# Fitting a minibinder to a Nocardia polyketide cyclase/dehydrase

The binder covers a largely hydrophobic helical surface on its target, a polyketide cyclase/dehydrase from Nocardia. Arginines sit at one end of this surface, and a short loop and strand run alongside it. All structures and binding effects described here are computed, not measured.

Target sequence: MKTYDLTAETTIDRPAAHVWEIVADYANDSAWRTGVVAMSAEPPGLAVPGTRTAEELRFAGRTWRNLGEVGTVEPGVRLTWRTVSGADAAGARTVCATAPGRCLVRLELRLTPHGLERAVGPLLAYMLRRNLIRDLAALRALAEPGHV

Starting binder, 93 residues: DDELDELFEELDEDSDENEKFERIFELFLKIYKKYKKRNSGSSSSSSSSSSADRVFDFLISIFLDDFSDDDPDSEFNDLMYRFLKRLYKKYFQ

Co-folded model of the target and the binder:
Amino acid sequence: MKTYDLTAETTIDRPAAHVWEIVADYANDSAWRTGVVAMSAEPPGLAVPGTRTAEELRFAGRTWRNLGEVGTVEPGVRLTWRTVSGADAAGARTVCATAPGRCLVRLELRLTPHGLERAVGPLLAYMLRRNLIRDLAALRALAEPGHV
Amino acid sequence: DDELDELFEELDEDSDENEKFERIFELFLKIYKKYKKRNSGSSSSSSSSSSADRVFDFLISIFLDDFSDDDPDSEFNDLMYRFLKRLYKKYFQ
């Protein structure tokens, strides 16, 4: 069983709490995650343990429908998630305060391809890591002054 | 074998990454055409019988839709080149 562990980080010139309110509310995902056409979460608002998500993602020329569940939540700092249907993936979103008005954001993604996905696994992993980097750039643009 | 060596000999480390990408895309098209030619007869299987068709459809999507906005880099070129070589071995050897 081949798994791919992908990670990307960026710094954002905003307080960690501000960035957490963006990144931990899945309703915001379509504003910063590449290719997310639709995202819903139940319950809505800031994620809690057991929050169920439903995403429609355009990636690699296809539409992916992933159902997920938030695992642990350390409010203001970190949440974990996994898929329960669709792609076999799990991950985390972390926000670490590094200075007054500045934070580090880390996205982690573990992909376990099955069936057809196994044949193109390394290419999918490369493209997903590239998207994590793009997502963080968009998140930074959304969060920092001068972007509304 | 000899056909594999002929198809994959032309990638030279001296080429810039855009030239390598173009050669890799040409290589993909040659392999895809060869695959379609060998599999041009009617299929008696369900949609899942063409798992290779779905792999090739993924590759087309990667070349045309998701990658066209960025310049290719050496990491992509190396990954794709090695993947195409494995794909060729799987379906033609």

Each mutant alters the template, meaning the best binder so far. Changes carry forward only when a mutant becomes the new template. Residues belong to the binder unless marked as the target's.

## The helical face and its edges

Val55 touches target Leu116, and Phe58 lies against target Arg62, Val120 and Leu124. Valine 55 to methionine with phenylalanine 58 to tyrosine: keep or toss?

Prediction: Toss; binding worsens. No reliable bound arrangement emerges. The longer chain or added hydroxyl may fit this hydrophobic patch poorly.

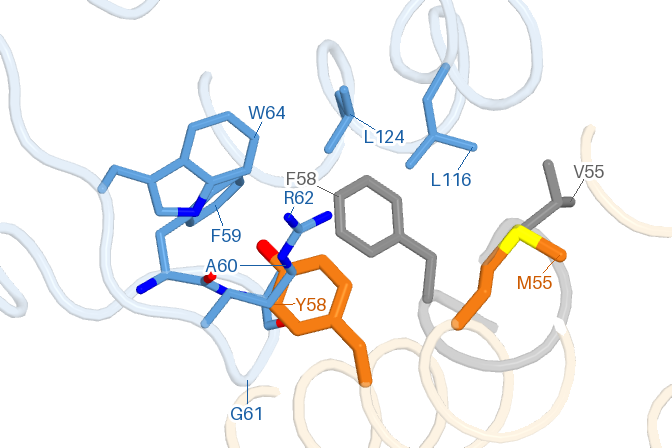
Phenylalanine 58 to tyrosine and valine 55 to methionine, overlaid on the template's pose, with old side chains gray, new ones orange and target residues, including Arg62, Leu116 and Leu124, blue. In every panel, a dashed line is a polar contact in that particular model; a bond that most other predictions lack is treated as absent in the text.

Ile31 has no steady target contact, Ser51 and Asp65 graze target Leu116 and Gly61 respectively, and Phe76 meets target Tyr126. How do isoleucine 31 to methionine, serine 51 to tyrosine, aspartate 65 to serine and phenylalanine 76 to leucine alter recognition?

Prediction: Recognition improves, making this the template. Tyr51 rests on target Leu116, Ser65 on target Ala60 and Leu76 on target Tyr126, while Met31 stays uninvolved. Asp69 takes over Asp70's salt bridge to target Arg134. Added packing may explain the gain.

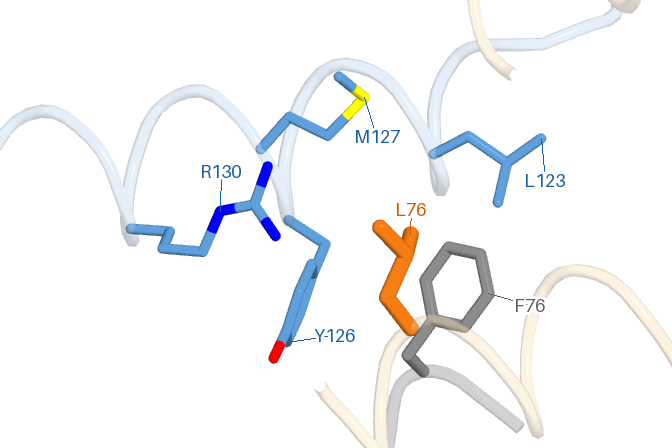
Phenylalanine 76 to leucine, near target Leu123, Tyr126 and Met127.

Tyr51 and Arg54 touch target Leu116, Glu75 meets target Tyr126, and Phe83 covers target Ala119, Val120 and Leu123. Do tyrosine 51 to phenylalanine, arginine 54 to alanine, glutamate 75 to leucine and phenylalanine 83 to tyrosine strengthen the hold?

Prediction: No, binding gets much weaker. The binder cannot be placed reliably. Burying a hydroxyl at position 83 is one possible cause.

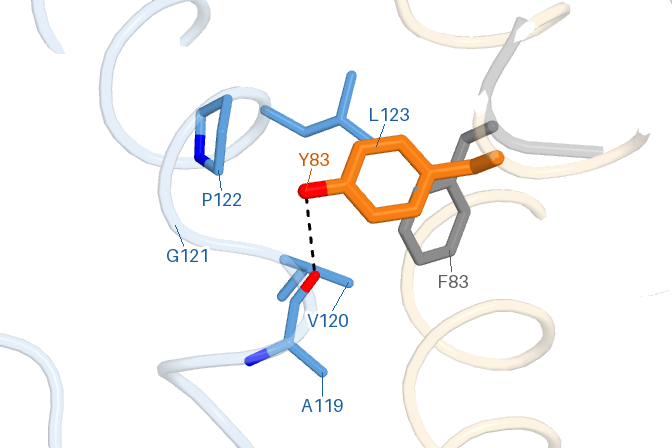
Phenylalanine 83 to tyrosine, near target Ala119, Val120 and Leu123.

Glu75 leans on target Tyr126, and Met80 brushes target Leu123. After glutamate 75 to leucine and methionine 80 to valine, how well does the binder bind?

Prediction: Probably far less well, with no dependable complex. Both mutants carrying Leu75 fare badly, which casts suspicion on it without isolating it.

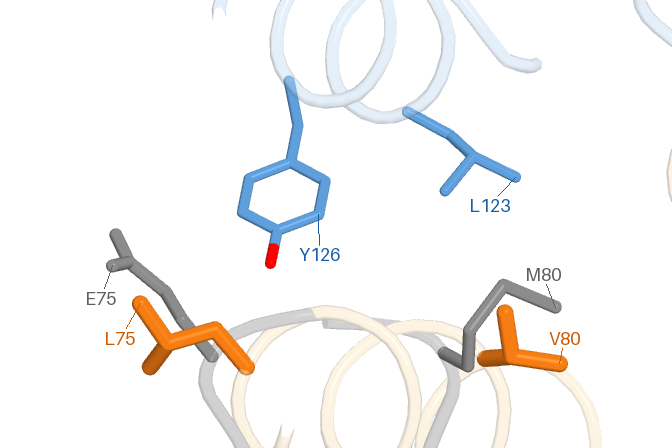
Glutamate 75 to leucine and methionine 80 to valine, beside target Leu123 and Tyr126.

Asp66 forms a salt bridge with target Arg130, and Leu79 touches target Tyr126. Would aspartate 66 to isoleucine with leucine 79 to isoleucine make binding weaker or stronger?

Prediction: Stronger, most likely; this becomes the template. Ile66 meets target Met127, and Ile79 reaches target Leu123 and Tyr126. The bridge to target Arg134 returns from Asp69 to Asp70, and Asp73 loses its packing against target Tyr126. Broader hydrophobic contact plausibly outweighs the losses.

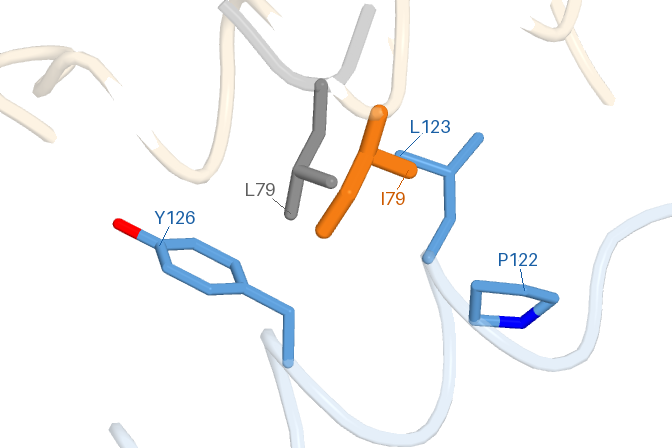
Leucine 79 to isoleucine, beside target Pro122, Leu123 and Tyr126.

## The loop and the neighbouring helix

Ser61 sits against target Gly61, and Ser65 against target Ala60. Serine 61 to threonine with serine 65 to phenylalanine: keep or toss?

Prediction: Toss; binding worsens sharply. No convincing placement is found. A large ring at position 65 may crowd the target's loop.

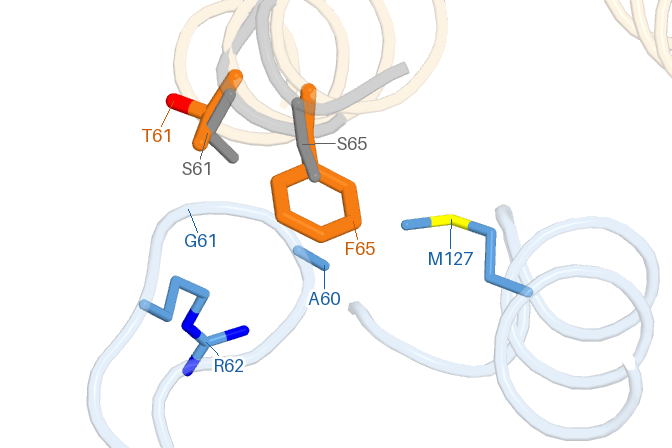
Serine 65 to phenylalanine and serine 61 to threonine, near target Ala60, Gly61 and Met127.

Arg54 touches target Leu116, and Phe83 contacts target Ala119 and Val120. How do arginine 54 to isoleucine and phenylalanine 83 to tryptophan alter recognition?

Prediction: Recognition worsens greatly, leaving the binder's position uncertain. Together with the earlier tyrosine, this suggests limited room at position 83.

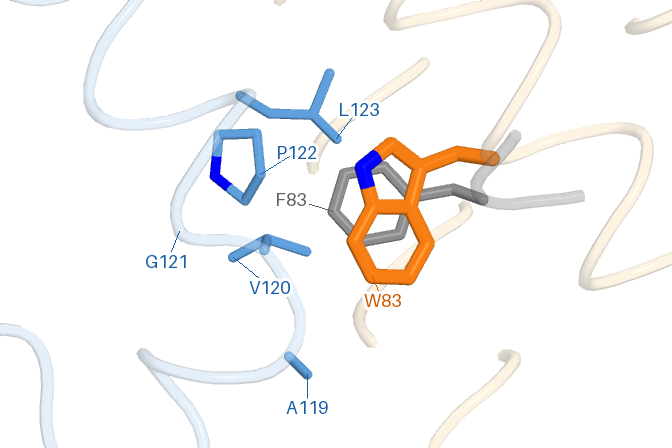
Phenylalanine 83 to tryptophan, near target Ala119, Val120 and Leu123.

Ser61 touches target Gly61, while Asp70 pairs with target Arg130 and Arg134. Do serine 61 to threonine and aspartate 70 to leucine strengthen the hold?

Prediction: No, binding stays roughly where it was, and the template stands. Thr61 adds a hydrogen bond to the backbone of target Ala60. Leu70 lies against target Arg130, which gains a salt bridge from Asp73, perhaps compensating for those lost. Since Thr61 is tolerated here, Phe65 looks the likelier cause of the earlier drop.

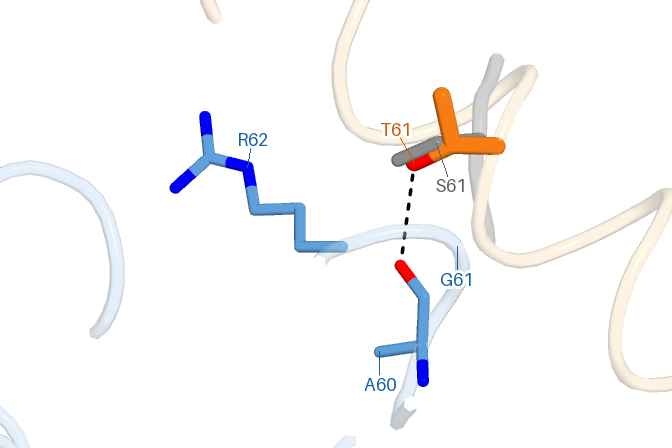
Serine 61 to threonine, beside target Ala60, Gly61 and Arg62.

Asp57 lacks a steady target partner, Asp70 bridges to target Arg130 and Arg134, Asp73 hydrogen-bonds to target Tyr126, and Ile79 touches target Leu123 and Tyr126. After aspartate 57 to threonine, aspartate 70 to valine, aspartate 73 to asparagine and isoleucine 79 to threonine, how well does the binder bind?

Prediction: Probably much less well, without a trustworthy pose. Neutralising both loop aspartates may leave the target's arginines short of partners, and threonine offers less hydrophobic surface than isoleucine.

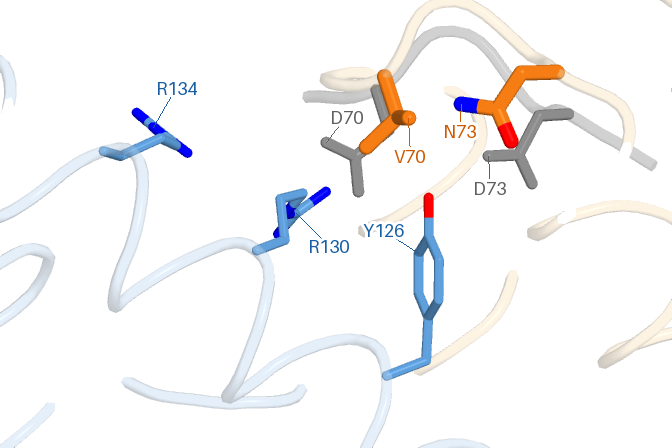
Aspartate 70 to valine and aspartate 73 to asparagine, near target Tyr126, Arg130 and Arg134.

Val55 contacts target Leu116 and Ala119, and Ser61 meets target Gly61. Would valine 55 to leucine with serine 61 to glutamate make binding weaker or stronger?

Prediction: Stronger, most likely, so both enter the template. Leu55 touches target Leu116 and Glu61 spans target Gly61 and Arg62, although Met80 loosens from target Leu123. An acid near that arginine may help, but so may the larger leucine.

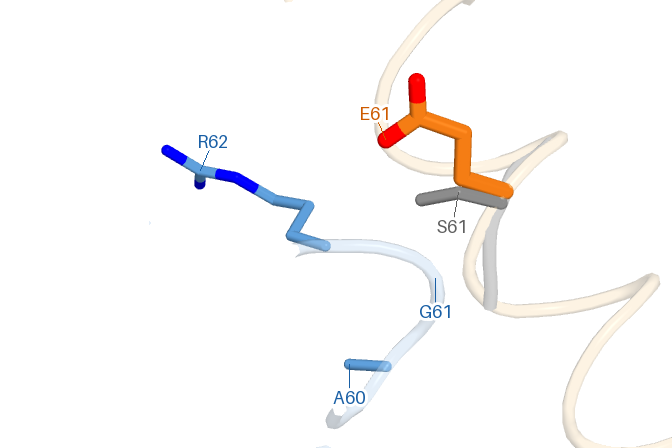
Serine 61 to glutamate, beside target Ala60, Gly61 and Arg62.

Glu61 lies along target Gly61 and Arg62, and Ile79 nestles among target Pro122, Leu123 and Tyr126. Glutamate 61 to methionine with isoleucine 79 to glycine: keep or toss?

Prediction: Toss; binding is far worse, with no reliable complex. Glycine removes a well-packed side chain and tends to destabilise helices, making it the likelier cause.

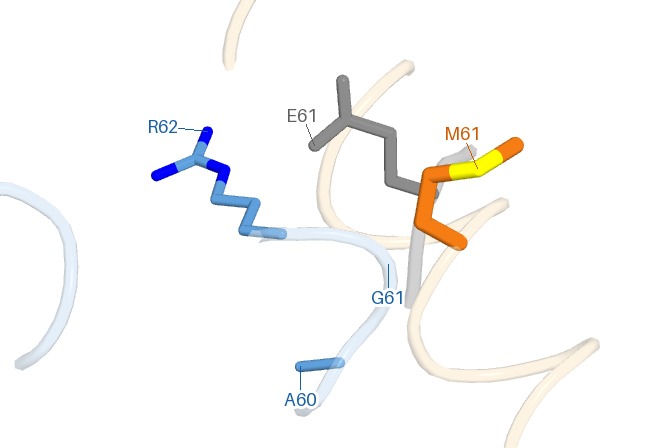
Glutamate 61 to methionine, beside target Ala60, Gly61 and Arg62.

## Around the arginine end

Asp69 hydrogen-bonds through backbone with target Arg134, which also pairs with Asp70. Glu75 touches target Tyr126, and Met80 grazes target Leu123. How do aspartate 69 to glutamate, aspartate 70 to phenylalanine, glutamate 75 to lysine and methionine 80 to phenylalanine alter recognition?

Prediction: Recognition worsens. Glu69 bridges to target Arg130 and Arg134, Lys75 stays on target Tyr126, and Phe80 meets target Leu123, but Phe70 finds no steady partner. Losing negative charge near the arginines may outweigh the new contacts.

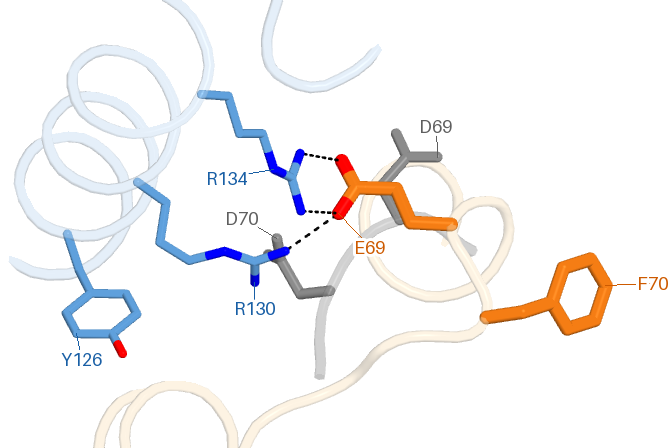
Aspartate 69 to glutamate and aspartate 70 to phenylalanine, near target Arg130 and Arg134.

Ser65 rests on target Ala60, and Met80 skims target Leu123. After serine 65 to methionine and methionine 80 to isoleucine, how well does the binder bind?

Prediction: Probably far less well. Met65 reaches target Ala60 and Met127, while Ile80 remains marginal. Ile62 trades target Val120 for target Ala60, and Ile66 loses target Met127, suggesting that bulk at position 65 displaces its neighbours.

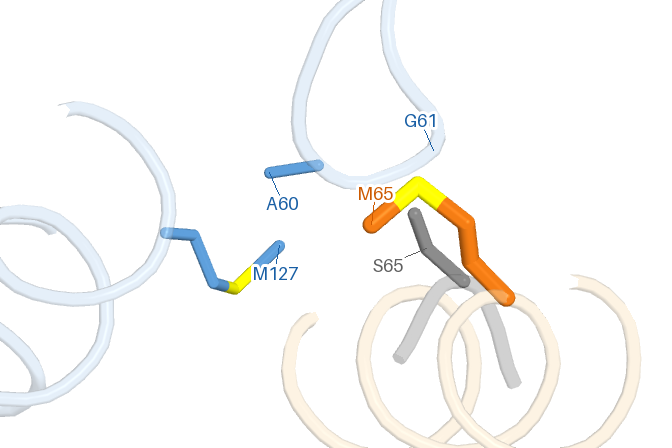
Serine 65 to methionine, near target Ala60, Gly61 and Met127.

Ile66 touches target Met127, and Asp70 pairs with target Arg134. Would isoleucine 66 to asparagine with aspartate 70 to asparagine make binding weaker or stronger?

Prediction: Probably neither, so the template stays. Asn66 hydrogen-bonds to target Arg130, while Asn70 leans on that arginine and hydrogen-bonds to target Arg134. Met80 settles against target Leu123. These contacts seem to offset those lost.

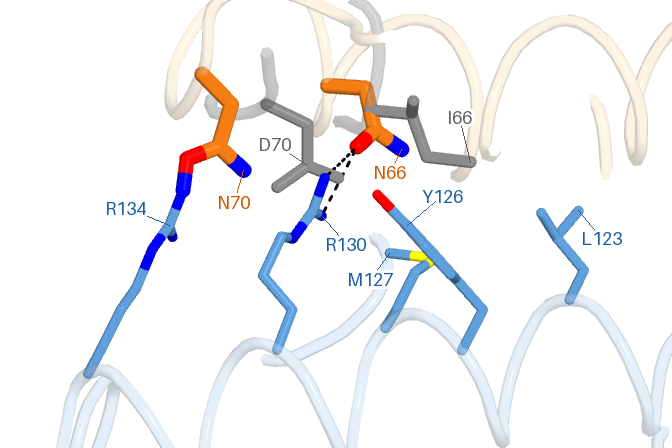
Aspartate 70 to asparagine and isoleucine 66 to asparagine, near target Met127, Arg130 and Arg134.

## The hydrophobic centre and its rim

Phe58 contacts target Arg62, Leu116 and Val120, and Leu76 meets target Tyr126. Do phenylalanine 58 to arginine and leucine 76 to methionine strengthen the hold?

Prediction: No, binding gets much weaker, and no credible pose remains. A positive charge probably suits neither the hydrophobic patch nor target Arg62.

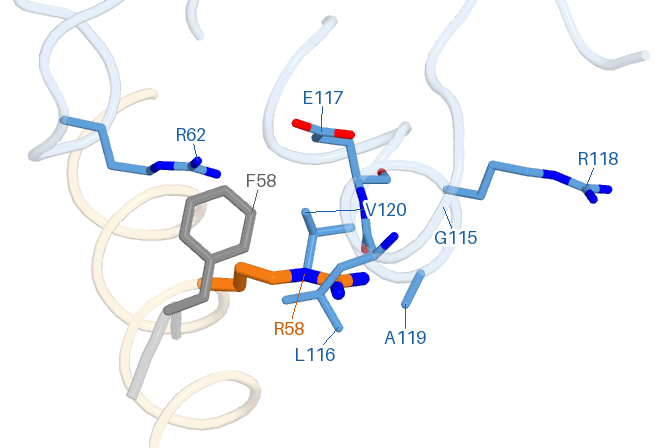
Phenylalanine 58 to arginine, overlaid on the template's pose near target Arg62, Leu116 and Val120.

Asp53 makes no lasting target contact, and Phe83 touches target Val120. Aspartate 53 to valine with phenylalanine 83 to isoleucine: keep or toss?

Prediction: Keep; binding improves, giving a new template. Ile83 contacts target Val120 and Leu123, and Met80 also engages that leucine, although Leu55 leaves target Leu116. The smaller side chain may seat the helix better. Val53 stays off the interface but could contribute indirectly.

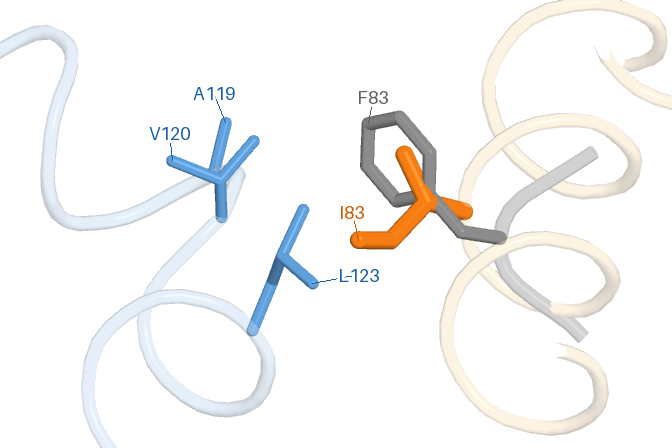
Phenylalanine 83 to isoleucine, beside target Ala119, Val120 and Leu123.

Arg54 touches target Leu116, Ser65 meets target Ala60, Asp69 grazes target Arg134, and Arg86 hydrogen-bonds to the backbone of target Ala119. How do arginine 54 to methionine, serine 65 to asparagine, aspartate 69 to arginine and arginine 86 to glutamate alter recognition?

Prediction: Recognition is essentially unchanged, and the template stands. Met54 and Asn65 keep the same partners, Arg69 brushes target Thr34 and Arg134, and Glu86 disengages. Leu55 regains target Leu116, while target Arg130 swaps its backbone hydrogen bond with Asp71 for a salt bridge with Asp70. Gains and losses apparently cancel.

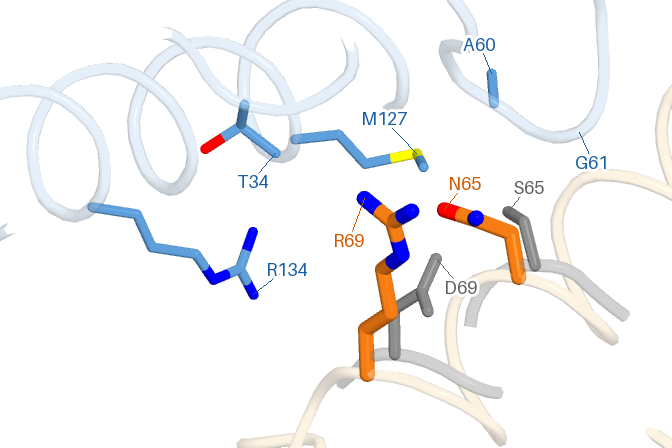
Serine 65 to asparagine and aspartate 69 to arginine, near target Thr34, Ala60 and Arg134.

Glu61 touches target Gly61 and bridges to target Arg62, while Ile79 contacts target Pro122, Leu123 and Tyr126. Do glutamate 61 to arginine and isoleucine 79 to valine strengthen the hold?

Prediction: No, binding stays about level, and neither change is kept. Arg61 hydrogen-bonds to the backbone of target Gly61, and Val79 retains target Pro122 and Leu123. The salt bridge therefore seems dispensable.

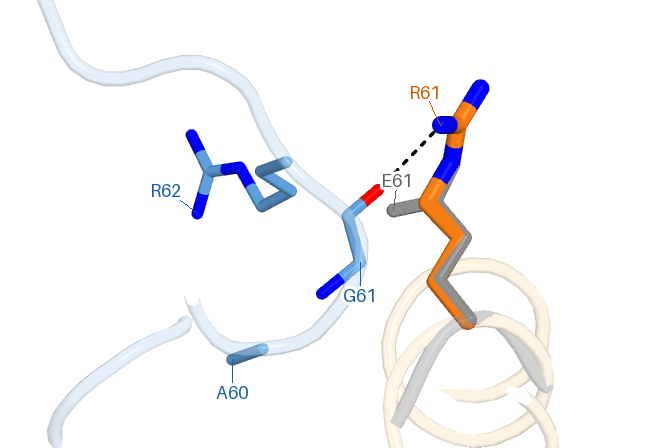
Glutamate 61 to arginine, beside target Ala60, Gly61 and Arg62.

## The whole interface

The best design is the template that gained Val53 and Ile83. It has a confidently modelled interface and is predicted to bind far better than the starting binder.

Final binder: DDELDELFEELDEDSDENEKFERIFELFLKMYKKYKKRNSGSSSSSSSSSYAVRLFDFLIEIFLSIFSDDDPDSELNDIMYRILKRLYKKYFQ

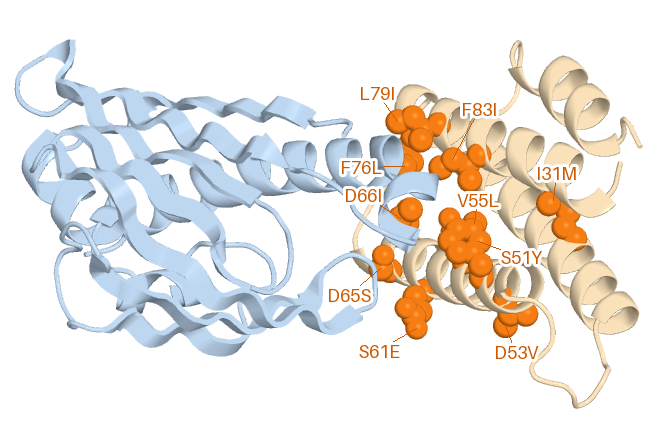
The final complex, with the target pale blue, the binder pale orange and side chains that differ from the start as orange spheres.

Because changes come in groups, preferences at single positions are inferences. The predictions favor a hydrophobic core of Phe58, Ile62, Ile79 and Ile83 over target Val120, Leu123, Tyr126 and Met127. Tyr51, Leu55, Ile66, Leu76 and Met80 extend that packing. Branched aliphatic side chains suit positions 79 and 83.

At the rim, they favor a compact polar residue at 65, a polar one at 61, glutamate at 75 near target Tyr126 and Arg129, and some negative charge in the loop spanning 70 to 73, facing target Arg130 and Arg134.

They argue against tyrosine or arginine at 58, bulk at 65, glycine or threonine at 79, larger aromatics at 83, replacing Glu75 or Met80, and removing Asp70 and Asp73 together.